Biochemist: The target is a DUF3822 domain-containing protein from Sphingobacterium: MKYTSKNFHLHYIPQYKLFVKADFLEDTLIVVDESNEVQAMFSYPTNEPDAEAIKLLGLPFQYVFVSLPVQSLVFIPAEVYQEENHPLYQTFLIDDHVERTQVYTLDNLQITASYQYDLLLYNRWRAIFPHAKFAADFQFILTEVQTYIPMQGTVLGAHFNNTQVELFGFKNGKFLFYNVFDINNVDDLNYFVLTTCQAFDLPIRLHKILISGVNVEHEYSIALSHFANRTEFLQTQVDLYADDEDIAKEANKFNIIATALLCVS

The starting nanobody is: EVQLVESGGGLVQAGGSLRLSCAASGSNSRFHLSRWYRQAPGKQRELVASIISNGITNYVDSVKGRFTISRDNAENTLYLQMNSLKPEDTAVYYCWDRDPDDPFKFYWGQGTQVTVSS

Modelled complex:
């Protein structure tokens, strides 16, 4: 994907906002103005930017937000989290480098996340944009799904990204878990749903399934619908705009995280 | 910490109108990514309307053409103008706002009751 708006101007770089979605397969760059208009969009295989993408990455953006996958992730209830016990929480992480561990409390869920970015991805993007704000993928998902969680009942959420599913659960409005699994087919999906529900004492007839990353006709959506009384698809109310309808559609695949661009100051 | 307080609810006859207000208070409070939700008895909370920083609005189909979301940045107030009210609009209405500095933080109001009699 390569797109630059006719309205793109170098004079406006200090006011533009750059969003980076990085992972191990693909980097996506999205530049928006103050009106959520897409001024540029580039996608390329990870670590293989073309000349136009390299030029964009060299511009003096003042507002940069980078979304990264996590290497490891542990949740601690906020009421029992103590900063002096941080080294103990880290024994459950893959990487023992204390200085590279991030901590963030999701206030509305009353839970503290302790997590580590992939070191290679983190160092790469920090070097390009030393002052960028970073966030983990789970932060976007858990923020947006909260408005879908009823005060009573059981909820299982599934976010699909390429060959991965991110499963998360709530019971009676309270957060239970967030885990990532590799899946190749519906049988894999069903296996992880069933074993996860068993592990967290959730009934196999859930009150609600929340789906993101696939449409209603997808075989994964159909399979998930059998586990719950109600199926809903995660939607955000923040739209990205472009004169080209195809660019607007491609950019809006990332609209869950586009709300972060509105808070970068 | 931001606090949201709704007002303007009440009892109204079908076909009537109400204007809901949501006042924001607290450090660094302002409306820029805001929504109204409603919850009818025995139902889940549902989105009604949203407004983003540049003024673009969205509505659920059941209220399009009847409801208008707006904000007044000078008064730091979010509004929902509800016209041509129907008995199915009866619900508790909630104000919602995303933190202007933290994209992963948001606030709920306490809610205001709207009752539409036939």
């Amino acid at each position: 994907m390569k797109y630059t708006s006719k309205n793109f101007h170098l004079h406006y770089i200090p006011q533009y906002k750059l969003f980076v979605k990085a992972d191990f397969l693909e980097d996506t760059l999205i530049v928006v103005d103050e009106s959520n208009e897409v001024q540029a969009m580039f996608s390329y295989p990870t670590n293989e930017p073309d000349a136009e993408a390299i030029k964009l990455l060299g511009l003096p953006f003042q507002y940069v937000f980078v979304s990264l996958p996590v290497q490891s992730l542990v949740f601690i209830p906020a009421e029992v989290y103590q900063e002096e016990n941080h080294p103990l929480y880290q024994t459950f992480l893959i990487d023992d480098h204390v200085e590279r561990t991030q901590v963030y409390t999701l206030d509305n869920l009353q839970i503290t996340a302790s997590y580590q970015y992939d070191l290679l991805l983190y160092n790469r993007w920090r070097a390009i944009f030393p002052h960028a704000k970073f966030a983990a993928d789970f932060q976007f998902i858990l923020t947006e799904v909260q408005t879908y969680i009823p005060m009573q009942g059981t909820v299982l959420g599934a976010h699909f990204n390429n060959t991965q599913v991110e499963l998360f659960g709530f019971k009676n409005g309270k957060f239970l878990f967030y885990n990532v699994f590799d899946i190749n087919n519906v049988d894999d999906l069903n296996y992880f749903v069933l074993t996860t529900c068993q592990a967290f004492d959730l009934p196999i007839r859930l009150h609600k399934i929340l789906i993101s990353g696939v449409n209603v006709e997808h075989e994964y959506s159909i399979a998930l619908s059998h586990f719950a009384n109600r199926t809903e698809f995660l939607q955000t109310q923040v739209d990205l705009y472009a004169d080209d309808e195809d660019i607007a559609k491609e950019a809006n695949k990332f609209n869950i995280i586009a709300t972060a661009l509105l808070c970068v100051s | 910490e931001v606090q949201l307080v709704e007002s303007g609810g009440g009892l109204v006859q079908a076909g009537g109108s109400l204007r809901l207000s949501c006042a924001a208070s607290g450090s660094n409070s302002r409306f820029h990514l805001s929504r109204w939700y409603r919850q009818a008895p025995g139902k889940q909370r549902e989105l009604v309307a949203s407004i983003i920083s540049n003024g673009i609005t969205n509505y659920v189909d059941s209220v399009k053409g009847r409801f208008t979301i707006s904000r007044d940045n000078a008064e730091n107030t979010l509004y929902l103008q509800m016209n041509s009210l129907k008995p199915e609009d009866t619900a508790v209405y909630y104000c919602w706002d995303r933190d202007p500095d933290d994209p992963f933080k948001f606030y709920w109001g306490q809610g205001t009751q709207v009752t539409v009699s036939s």

All structures and binding outcomes here are computed, not measured.

The first round is F104->R. Binder F104 rests against target Y104, A135, Q139 and F140. Is the predicted binding an improvement or a regression?

Structural biologist: A large regression. The variant has no reliable placement, probably because a charged side chain suits this partly aromatic pocket poorly.

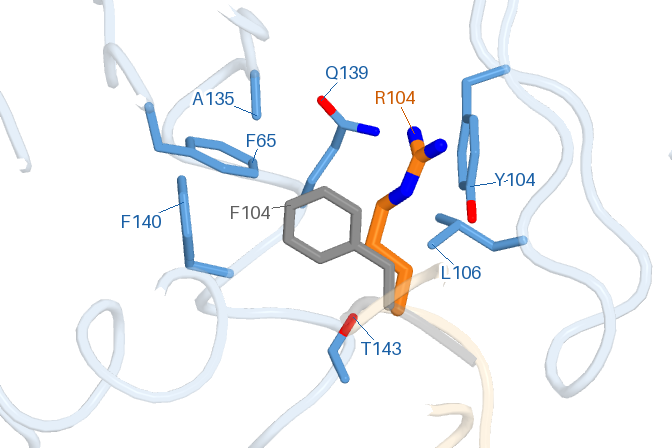
F104->R overlaid on the parent's pose near target Y104, A135, Q139 and F140, with the old side chain gray, the new orange and target residues blue. Dashes in these pictures mark polar contacts in a single prediction; a bond that most other predictions lack is treated as absent in the text.

Biochemist: R98 forms a salt bridge with target E144 and touches C263. With R98->D, is binding predicted to drop?

Structural biologist: Yes, sharply, and no dependable pose emerges. Aspartate likely turns attraction to E144 into repulsion.

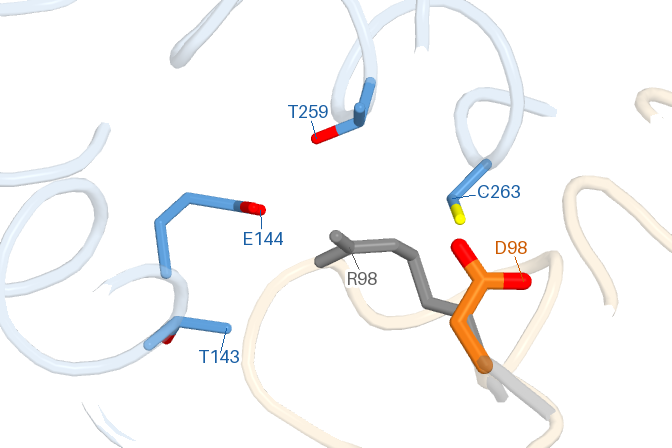
R98->D on the parent's pose, near target E144 and C263.

Biochemist: I52 grazes target N36, Q237 and V238. Is I52->F likely to strengthen binding?

Structural biologist: No, it probably weakens it greatly. The binder's position becomes uncertain; the ring may be too bulky here.

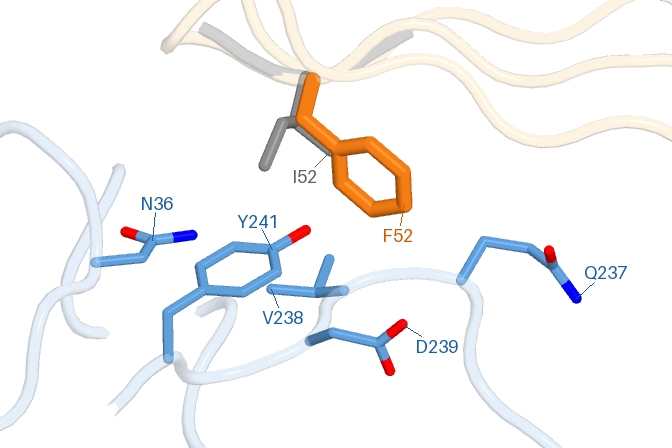
I52->F on the parent's pose, near target N36, Q237 and V238.

Biochemist: L33 lies against target T259 and L262. Is L33->S better or worse than the parent?

Structural biologist: Better, by prediction, so it becomes the parent. Serine makes no lasting target contact, but binder S50 gains a hydrogen bond to target Q237. A smaller residue may let its neighbors settle.

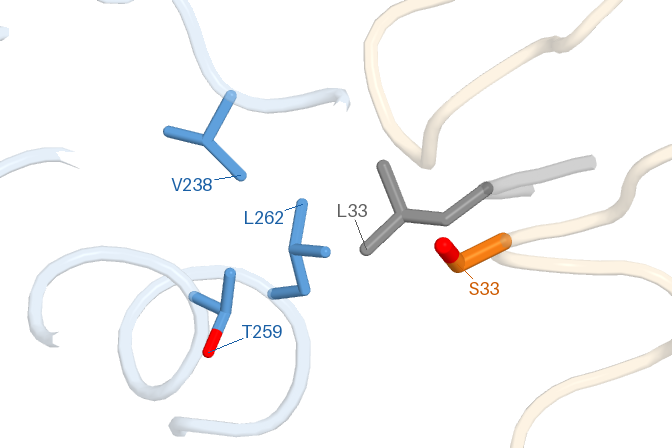
L33->S beside target V238, T259 and L262.

Biochemist: S50 both touches and hydrogen-bonds to target Q237. Given S50->T, is binding expected to fall?

Structural biologist: No, it is expected to stay level, and the parent stands. Threonine keeps the contact without the hydrogen bond, suggesting that bond matters little.

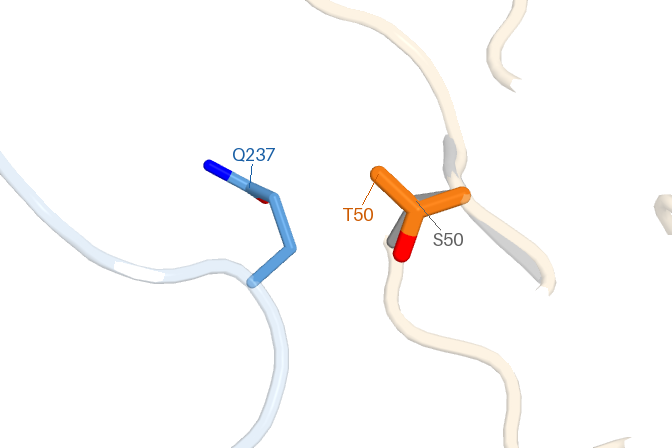
S50->T beside target Q237.

Biochemist: I52 now brushes target N36, Q237 and L262, while binder P103 sits against target A260. Is I52->N + P103->F likely to help?

Structural biologist: No, predicted binding is far weaker. There is no trustworthy pose to explain why, and neither edit can be blamed alone.

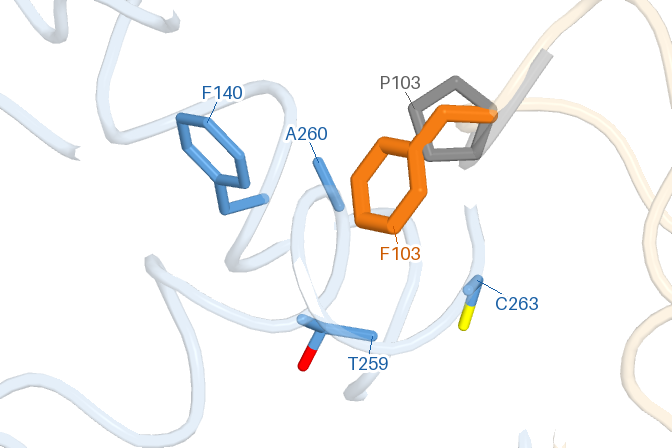
P103->F near target F140, T259, A260 and C263.

Biochemist: F106 lies across target N108, T143 and Q146. Is F106->A a gain or a loss?

Structural biologist: A large predicted loss, with no convincing placement. A methyl group presumably cannot cover the surface the ring does.

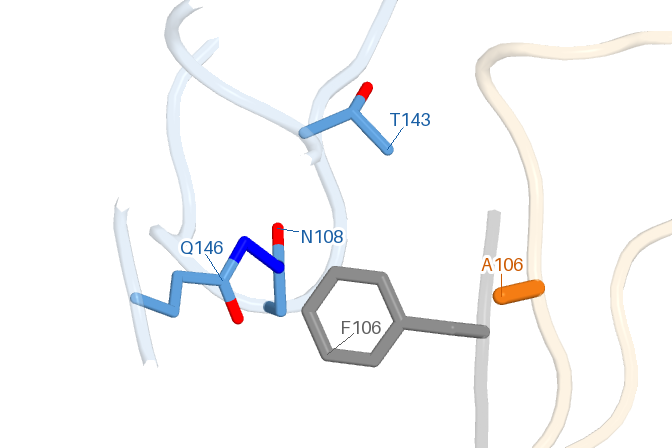
F106->A near target N108, T143 and Q146.

Biochemist: D102 touches target Y104 and hydrogen-bonds to it. Assuming D102->I, is binding predicted to drop?

Structural biologist: No, it is predicted to hold about level, and the parent stays. However, the binder adopts a different pose, with I102 skimming target Q235 and A248, so this says little about isoleucine at the original site.

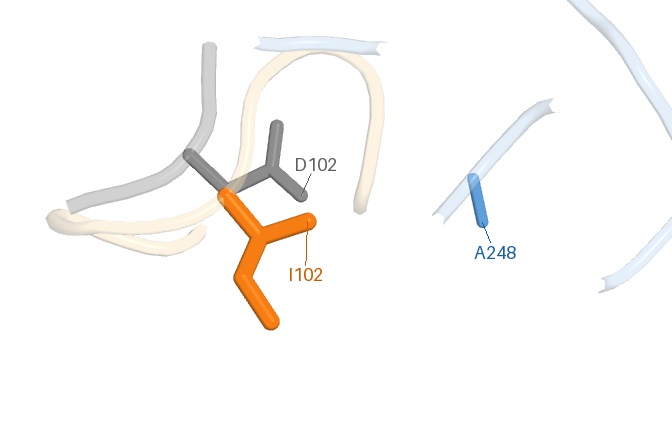
D102->I near target A248, with the parent laid onto the variant's pose.

Biochemist: D102 bonds to target Y104, and binder F104 occupies the pocket beside it. Is D102->L + F104->L likely to tighten binding?

Structural biologist: No, it probably weakens it severely, and the pose is unresolved. Losing the ring is a plausible cause, but this round does not separate the edits.

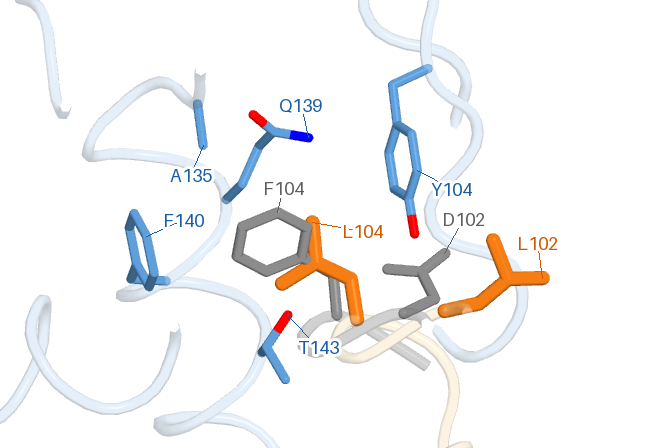
D102->L + F104->L on the parent's pose, near target Y104, Q139 and F140.

Biochemist: D99 only just reaches target C263. Is D99->F an improvement or a regression?

Structural biologist: A large predicted regression. F99 still only grazes C263. Binder P103 gains contact with target F65, but binder S50 and K105 lose, respectively, a hydrogen bond to target Q237 and a salt bridge to target D107. Aspartate may help shape the CDR3 loop.

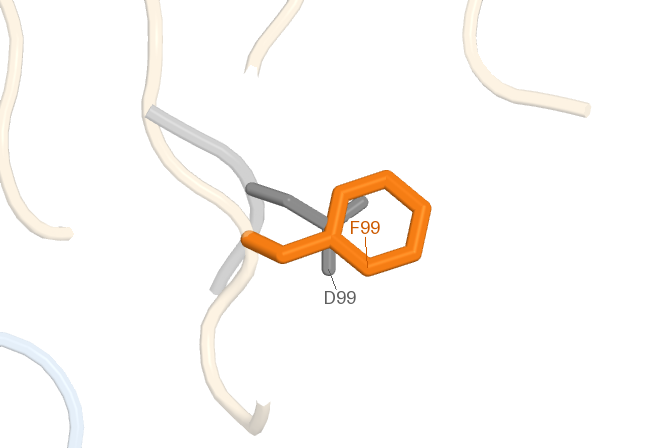
D99->F, with no target residue close enough to draw.

Biochemist: I52 still lightly touches target N36, Q237 and L262. With I52->L, is binding expected to drop?

Structural biologist: No, it is expected to rise, and the edit joins L33->S in the parent. Leucine nestles against target Q237 and L262. Moving the branch point away from the backbone probably improves the fit.

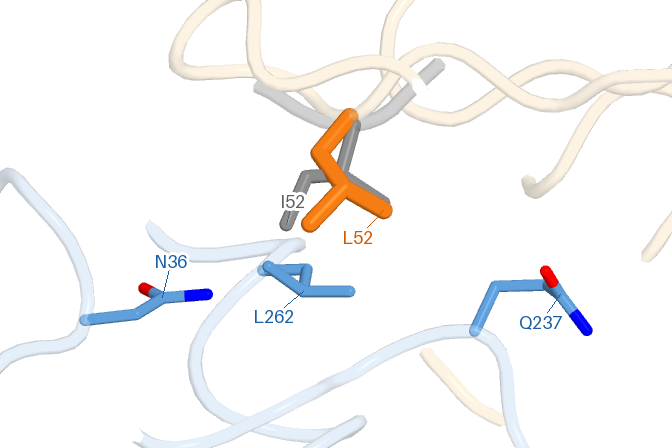
I52->L near target N36, Q237 and L262.

Biochemist: I56 leans on target N36. Is I56->F likely to strengthen binding?

Structural biologist: No, it probably weakens it. The ring meets target S35 and Y241 instead. Binder R98 gains contact with target T259, but binder F106 loses a backbone hydrogen bond to target N108, so the added bulk may shift the binder.

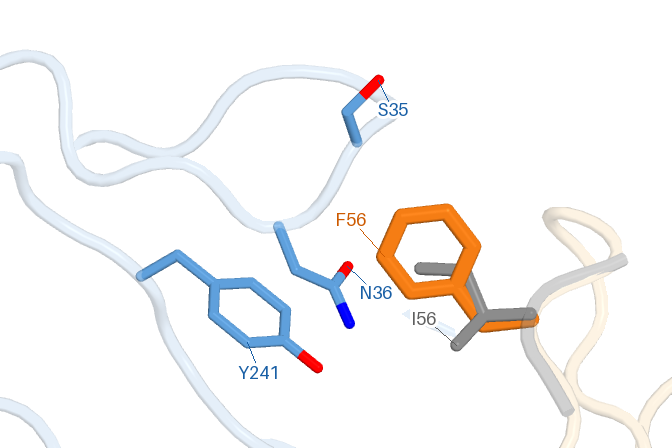
I56->F near target S35, N36 and Y241.

Biochemist: L52 contacts target Q237 and L262. Is L52->Q a step forward or back?

Structural biologist: Neither; it is predicted to perform on par, so leucine stays. Glutamine hydrogen-bonds to target N36 and the Q237 backbone, and touches V238. Binder S33 and P103 gain contacts with target C263 and V264 respectively, and binder P100 forms a backbone-to-backbone hydrogen bond with target S265. These gains may offset leucine's lost packing.

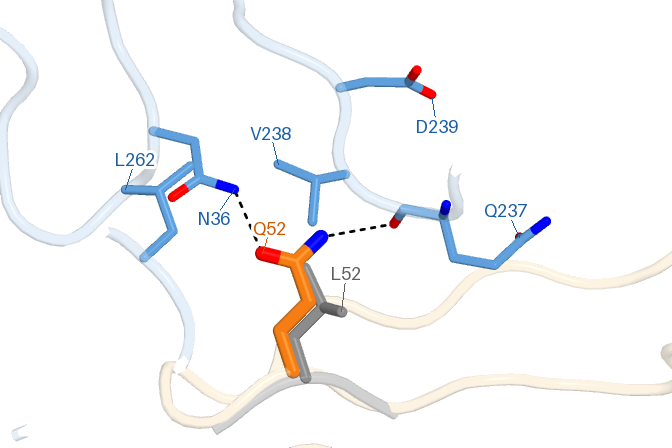
L52->Q near target N36, Q237, V238 and L262.

Biochemist: H32 brushes target L262, and binder P103 rests on target A260 and C263. Assuming H32->F + P103->I, is binding predicted to fall?

Structural biologist: No, it is predicted to rise, and both edits carry forward. F32 presses against target L262, I103 meets target T259 and C263, and binder R98 also reaches T259. Fuller hydrophobic packing is a likely reason, though neither edit can be credited alone.

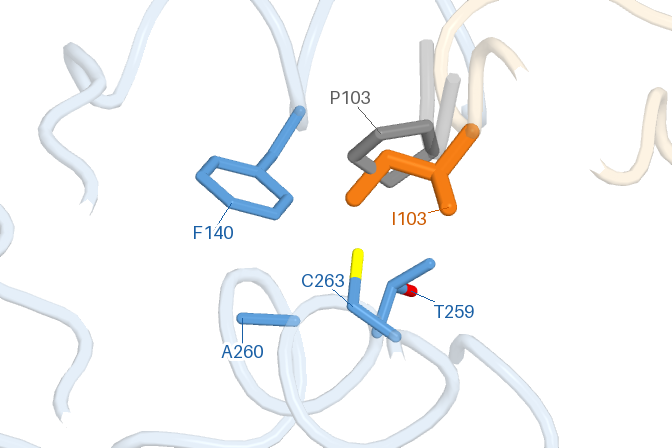
P103->I near target F140, T259, A260 and C263.

Biochemist: R98 pairs with target E144 and lies along T259 and L262. Is R98->Q likely to improve binding?

Structural biologist: No, it probably weakens it greatly. Glutamine has no salt bridge and only skims T259 and L262. Binder L52 loses contact with L262, and binder F106 its backbone hydrogen bond to target N108. Since aspartate also fares badly, arginine's positive charge and reach seem important.

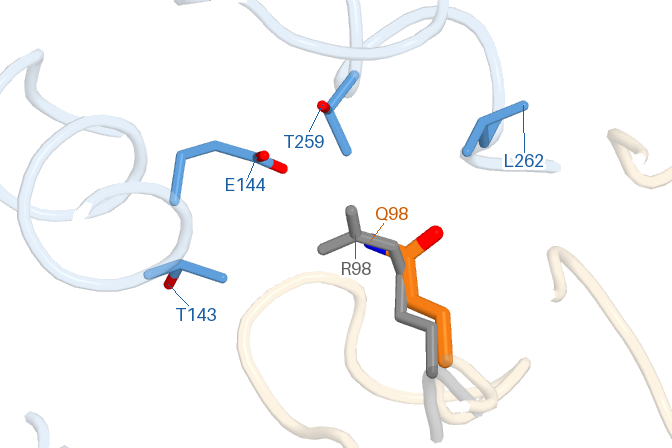
R98->Q near target E144, T259 and L262.

Biochemist: Which design is best overall?

Structural biologist: The one carrying H32->F + L33->S + I52->L + P103->I. It is predicted to bind far better than the start, with a confidently modelled interface.

Its sequence is: EVQLVESGGGLVQAGGSLRLSCAASGSNSRFFSSRWYRQAPGKQRELVASILSNGITNYVDSVKGRFTISRDNAENTLYLQMNSLKPEDTAVYYCWDRDPDDIFKFYWGQGTQVTVSS

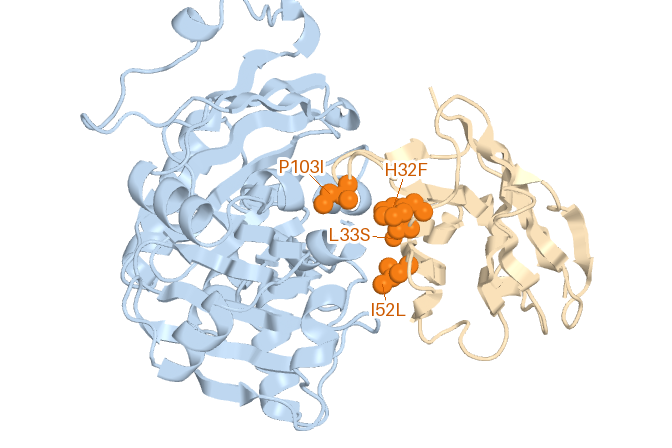
The final complex, with the target pale blue, the binder pale orange and side chains that differ from the start as orange spheres.

Biochemist: What does this target want from a binder?

Structural biologist: The predictions favor an interface carried by CDR3: arginine at 98 opposite target E144, phenylalanine at 104 against target Y104 and F140, and phenylalanine at 106 across target N108, T143 and Q146. Binder R35 and K105 add salt bridges to target E144 and D107, though no edit tests them.

Around that core, they favor a small serine at binder position 33, the hydrophobic pair F32 and I103, and a medium-sized side chain at 52, where leucine and glutamine do about equally well. Position 50 accepts serine or threonine.

They argue against reversing or removing the binder's charge at 98, giving up the rings at 104 or 106, and putting phenylalanine at 52, 56 or 99, even where the existing residue hardly contacts the target.